Student: How can a small helical binder grip a surface where greasy side chains alternate with hydroxyls and exposed backbone that need hydrogen-bond partners? The target is a flavin reductase-like domain-containing protein from a Gammaproteobacteria bacterium.

Target: MDMIICRNMDPDPVNKEFLRAMRGITSTVTVLSARDGESKEAMTATSVASLSLDPPKMLVCINHEATIHNIMKEGLGFCINILSVGQEGLADVCSVKEREEQRFLEGSWSEFEGIPYNEESQSNMFCNCIKTIEHTTHTIYLGEIIKVFNQGSFKPLLYKDGNYLA

Starting binder, 71 residues: GDEEVEELLEALSEALDSMSDEAVARAFSLAGKVPVSEWTEEVIIYLKALQNLVRDRAQGNDNFFGQRRNQ

A model of the two together, with the target as the first chain:
Amino acid sequence: MDMIICRNMDPDPVNKEFLRAMRGITSTVTVLSARDGESKEAMTATSVASLSLDPPKMLVCINHEATIHNIMKEGLGFCINILSVGQEGLADVCSVKEREEQRFLEGSWSEFEGIPYNEESQSNMFCNCIKTIEHTTHTIYLGEIIKVFNQGSFKPLLYKDGNYLA
Amino acid sequence: GDEEVEELLEALSEALDSMSDEAVARAFSLAGKVPVSEWTEEVIIYLKALQNLVRDRAQGNDNFFGQRRNQ
């Protein structure tokens, strides 16, 4: 049975057709990784964007319910791991709270200046967190790039409409 | 002008806080009315964050795989 429930009539909502169209926008899948002392965290993310080229800066949005939020702060190093095709398993592990203990067991992990990174990823962008901008459910983190590793071939893992792309 | 940019920034911040359809629509509408040459760094940051969050919500993924994959 299909029930139509009218919300408060006053909002001018984002058009339903616009939201449907947004599902067609392809996203690159990343895993954010960081360590603060004994606390090591990773989280799958698509809310990542470049902010500037010179100096090179990125922004990421992290929901307050993600455990990596608990350690992220100004001055902390973190890595944006742009995943490769074939890393769907890592993306799944890092997207499910019940599998948190498996995240650093999936694939091959190393560290650069104490920052954990996945060696199989398409790219590893190592950042220093230079600013936090807190909102109600999430915080925007700005990262200044301090190091980048890239694979020789270019096969990033993509995501569209709830699915990984080959 | 400065007044329009400040209004845009406030609308973007409100949308980021609520993520309601009304707040998001208002923020994007104001962004379209303010010349890009007048956008501050903070406007750019907030706009990029909001665009990403709106896309993730539309995909059924509130930029937060850890909360949504296990049904």

Tutor: Mainly through its third helix and the following loop. Every structure here is modelled, and every binding verdict is a prediction, not a measurement. Each step alters the template, the best binder so far.

Student: Would L16K+D21E likely compromise the binder's hold?

Tutor: Yes, severely, and no reliable pose is predicted. In the template, L16 packs against target H135 and H138, and D21 against target V14. Charging that leucine site may be costly, but the substitutions are not separated.

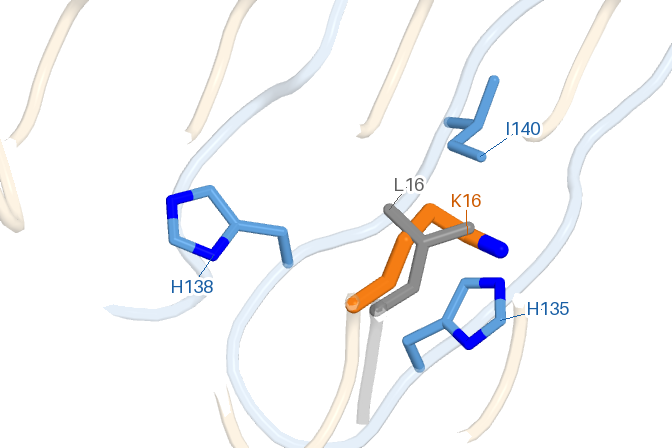
L16K near target H135, H138 and I140, with the old side chain gray, the new orange and target residues blue. Throughout, dashed lines are the polar contacts of just the one model drawn; the description keeps to bonds found in a majority of the models.

Student: How would you rate A25G+F64W?

Tutor: Neutral, most likely. Binder position 25 only grazes the target either way. Loop residue F64 brushes target M43, whereas tryptophan lies against target T44, S95, Y159 and Y164. That extra packing brings no evident gain, so the template stays.

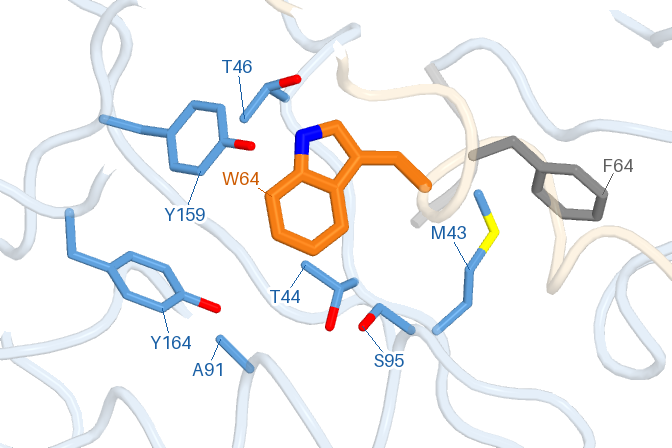
F64W near target M43, T44, S95, Y159 and Y164.

Student: Should D17Q+L53F go into affinity maturation?

Tutor: No, predicted binding collapses, leaving no trustworthy pose. Binder D17, on the first helix, hydrogen-bonds to the side chain and backbone of target T136, while L53 rests on target H138. Losing the carboxylate or crowding the histidine could be responsible.

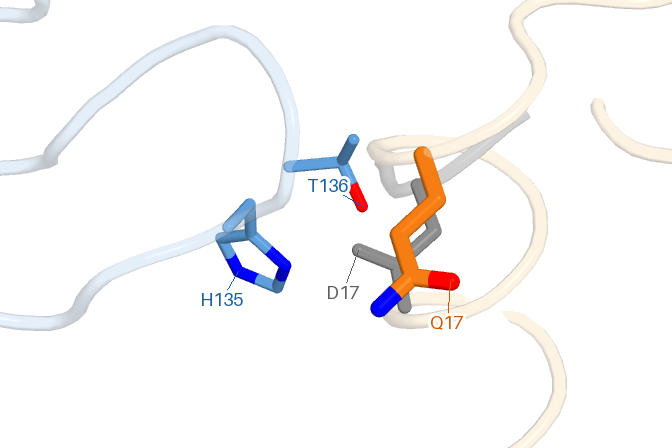
D17Q near target H135 and T136.

Student: Would you expect E22R+L53Q+N61E to loosen the hold?

Tutor: Yes, in the model it loosens. Binder Q53 still meets target H138, and positions 22 and 61 contribute little before or after. However, the pose shifts and binder N52 loses its hydrogen bond to the target's V48 backbone. No single cause stands out.

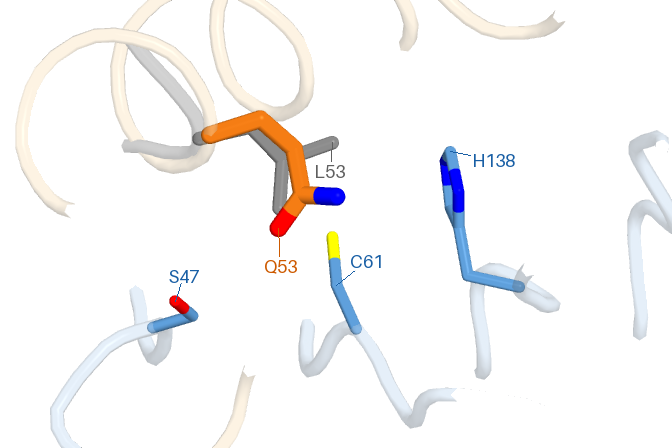
L53Q near target S47, C61 and H138.

Student: What would E41A+K48M do to binding strength?

Tutor: Probably weaken it greatly, with no credible pose. On the third helix, E41 forms a salt bridge with target K57, and K48 donates a hydrogen bond to the target's S50 backbone. Neither replacement side chain can do those jobs.

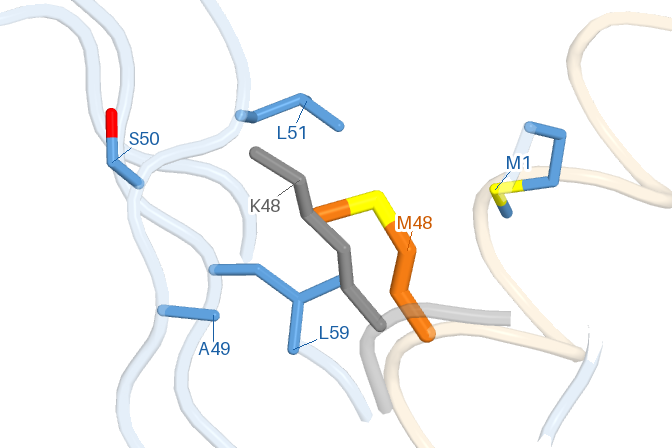
K48M near target A49, S50, L51 and L59.

Student: Is D17K+R55K likely to compromise the hold?

Tutor: Yes, it likely does. Binder K55 preserves arginine's packing on target M22 and I25 and its hydrogen bonds to target S27 and the T46 backbone. K17, though, loses aspartate's bonds to target T136, making it the likelier culprit. Binder N52 also loses its bond to target V48.

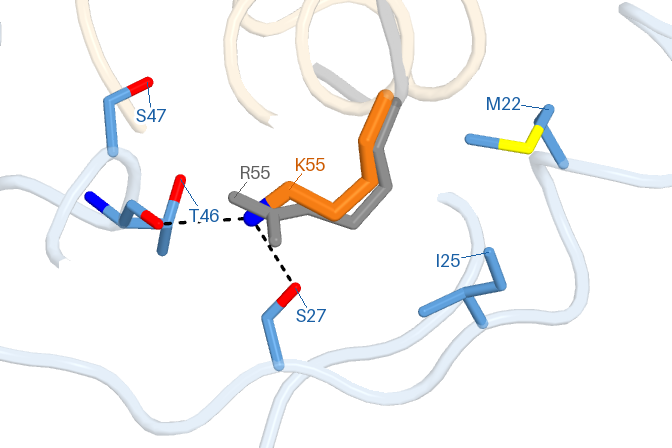
R55K near target M22, I25, S27 and T46.

Student: How does K48R+R55M rate?

Tutor: Harmful, most likely. Binder R48 still bonds to the target's S50 backbone but loses lysine's packing on target L59. M55 keeps the greasy contacts with target M22 and I25, yet cannot donate to S27 or T46. That suggests position 55 needs a polar tip.

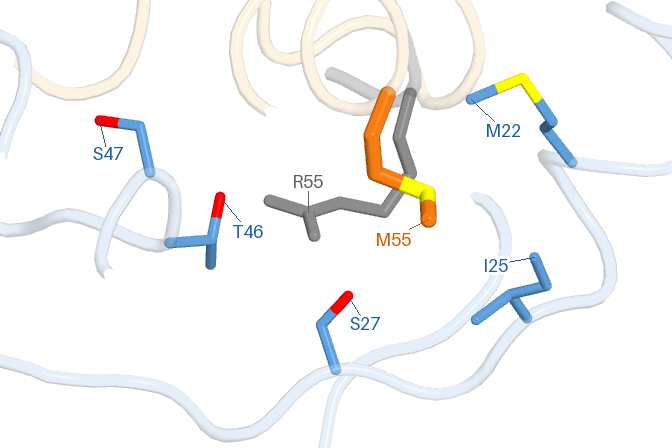
R55M near target M22, I25, S27 and T46.

Student: Does V24I+R55K+F64G belong in affinity maturation?

Tutor: Yes, it seems to boost binding, and becomes the template. Binder K55 again reproduces arginine's contacts. I24 gives up valine's packing on target V14, and G64 drops a faint touch on target M43. These contacts do not explain the gain.

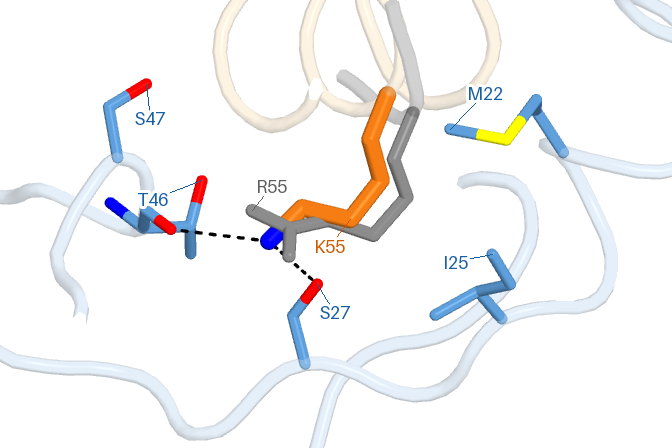
R55K beside target M22, I25, S27, T46 and S47.

Student: Would Y46P+N52V loosen the hold?

Tutor: No, it is predicted to tighten, and both carry forward. Proline abandons tyrosine's packing on target I133, H135 and I140, while valine sits on target S47 as asparagine did. Binder E41 regains its bridge to target K57, A49 reaches target L59, and N61 bonds to target Y159. Perhaps the helix seats better, though neither substitution earns individual credit.

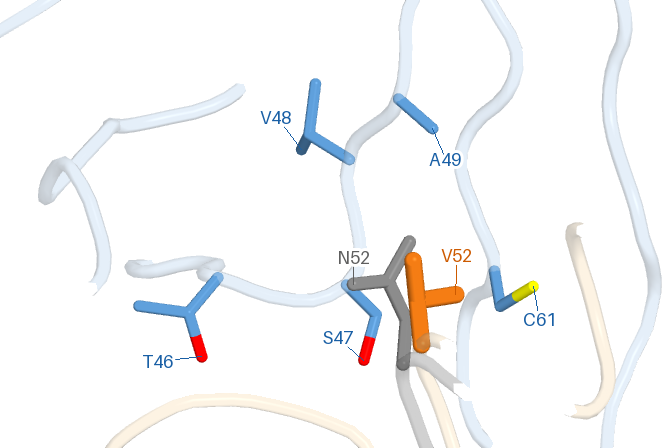
N52V near target S47, V48 and A49.

Student: What would you expect from K55R+N63Y?

Tutor: Probably no change, so the template stands. Arginine makes the same contacts as lysine, and binder position 63 only skims the target's own N63 either way. Target Y159 loses its bond to binder N61 but gains packing from binder Q59.

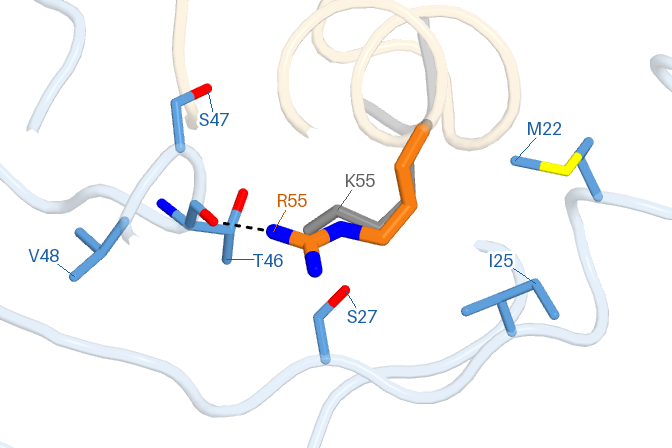
K55R near target M22, I25, S27 and T46.

Student: Might L16I+V52A+F65N compromise the hold?

Tutor: Yes, a large loss is predicted. Binder I16 and A52 keep their partners, target H135 and S47. But F65 covers target T44, S95, Y159 and Y164, and asparagine leaves that patch. Binder K55 and N61 also lose hydrogen bonds. Removing the aromatic anchor plausibly unsettles its surroundings.

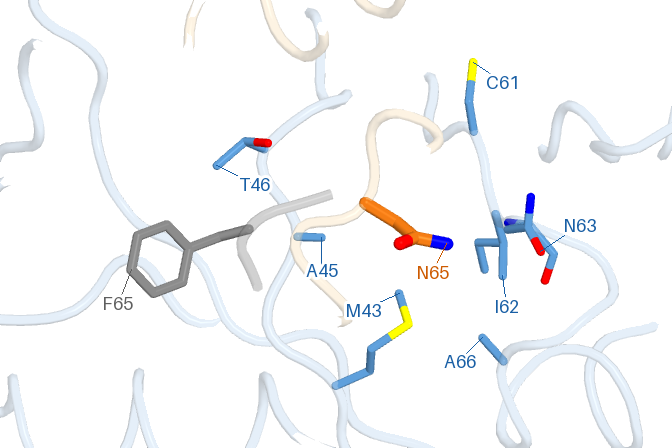
F65N near target M43, N63 and A66, with the old binder overlaid on the new pose.

Student: How would you rate D17K+S29E?

Tutor: Very harmful, most likely. Binder position 29 has no lasting target contact either way. D17 hydrogen-bonds to target H135 and T136, whereas lysine retains only a bond from its backbone to T136. This again suggests that the loop prefers a short acceptor.

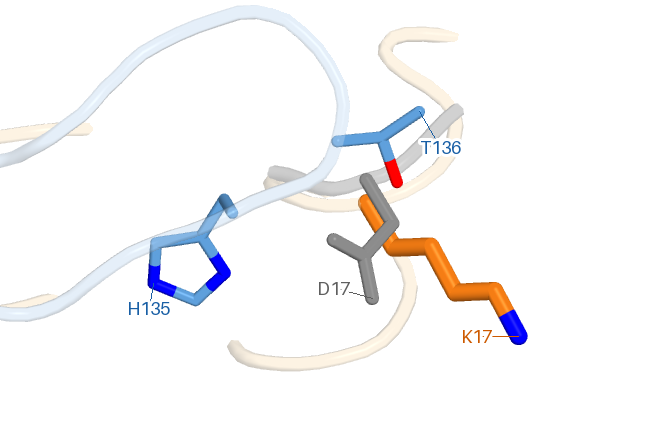
D17K near target H135 and T136.

Student: Should G32I+L47R+D56V go into affinity maturation?

Tutor: No, it seems to undermine binding badly, and the pose becomes uncertain. Binder D56 hydrogen-bonds to target T46 and S47, which valine's side chain cannot do. G32 and L47 make no stable target contact, but replacing them could disturb the binder's fold.

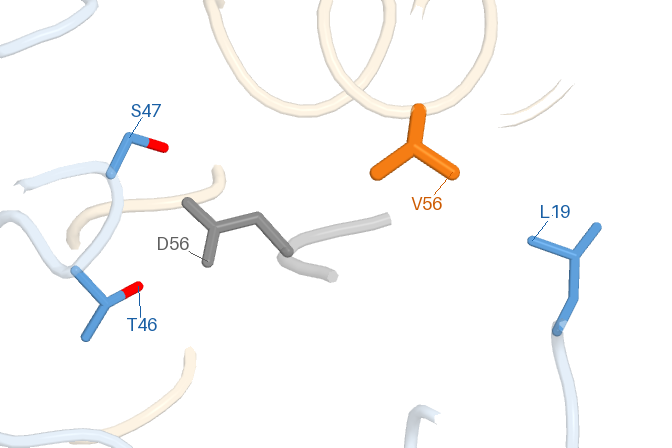
D56V near target T46 and S47, with the variant overlaid on the earlier pose.

Student: Would you expect D17G+A49Q+V54A to loosen the hold?

Tutor: Yes, drastically, with no dependable pose predicted. Glycine removes the carboxylate that binds target H135 and T136. Glutamine puts a larger, polar group where A49 meets target L59 and I140, and alanine shortens V54's reach toward target M22. Any of these could contribute.

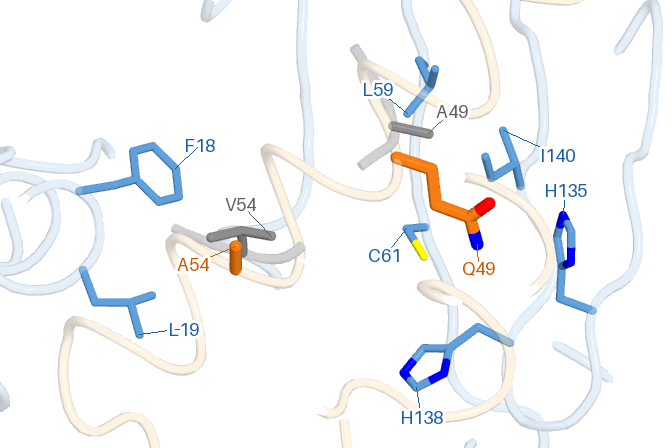
A49Q and V54A near target F18, L19, L59 and I140.

Student: What would V54I+Q59L+G66L do to binding?

Tutor: Probably weaken it. The pose shifts, and binder position 54 moves from target M22 to F18. L66 gains packing on target T44, Y159 and Y164, and L59 also meets Y159. But Q59's hydrogen bonds to target I25 and S27 vanish, as does K55's to S27. The new packing apparently cannot compensate.

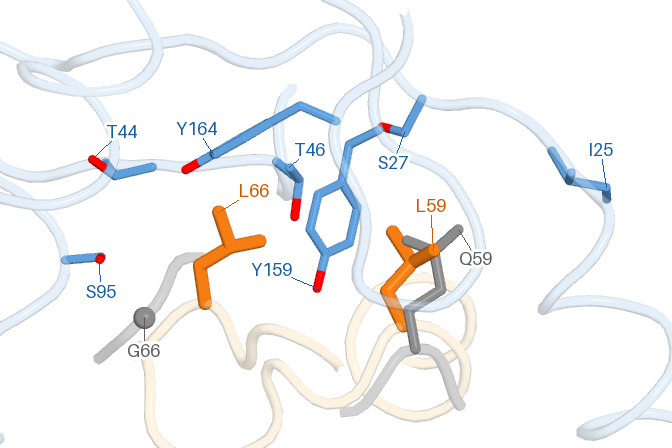
Q59L and G66L near target I25, S27, T44, Y159 and Y164.

Student: Would A27G+Q67F likely compromise the hold?

Tutor: Unlikely; it would probably tighten, so both are kept. Binder position 27 stays clear of the target. Q67 only grazes the surface, whereas phenylalanine covers target T44, S95, Y159 and Y164. The pose shifts, binder F65 moves to target E65, and Q59 adds a bond to the target's M22 backbone. The ring may suit those tyrosines better from here, though A27G could contribute.

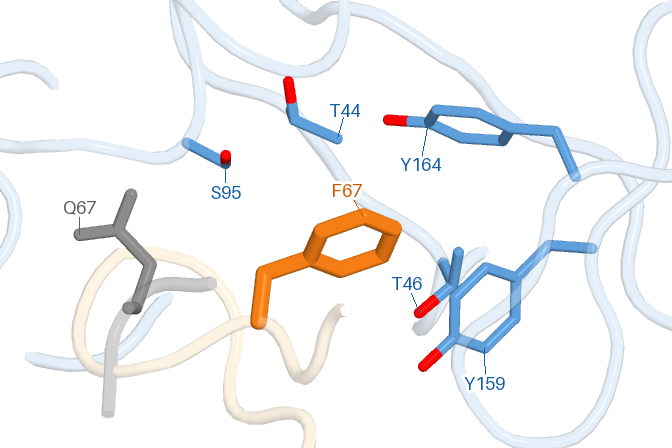
Q67F near target T44, S95, Y159 and Y164, with the old binder overlaid on the new pose.

Student: Which design comes out best overall?

Tutor: That one, carrying V24I+A27G+Y46P+N52V+R55K+F64G+Q67F. Its modelled interface is confident, and its predicted binding is far better than the start's.

Final binder: GDEEVEELLEALSEALDSMSDEAIARGFSLAGKVPVSEWTEEVIIPLKALQVLVKDRAQGNDNGFGFRRNQ

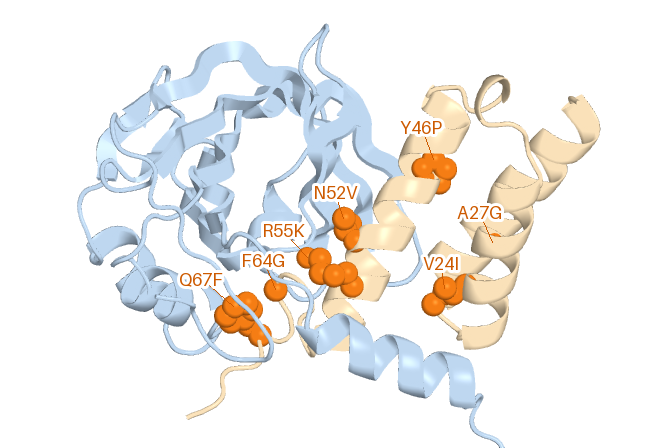
The final complex, with the target pale blue, the binder pale orange and side chains differing from the start as orange spheres.

Student: So what does this target want from a binder?

Tutor: The predictions favor polar anchors flanked by compact hydrophobic packing, although combined substitutions leave individual roles inferred. Keep aspartate at binder 17 for target H135 and T136, and at 56 for T46 and S47. Keep E41 opposite target K57, and K48 at the target's S50 backbone. Binder 55 suits lysine or arginine, whose stems pack while their tips bond to target S27 and T46, with Q59 bonding alongside.

For packing, they favor binder L16 and L53 at the target's histidines, I45 on target L51 and L142, and a small A49. The binder's loop should lay an aromatic ring on target T44, S95, Y159 and Y164, here from position 67. Avoid lysine at 17, greasy replacements for the polar anchors, and leaving the tyrosine patch uncovered. Extra contact alone does not ensure better predicted binding.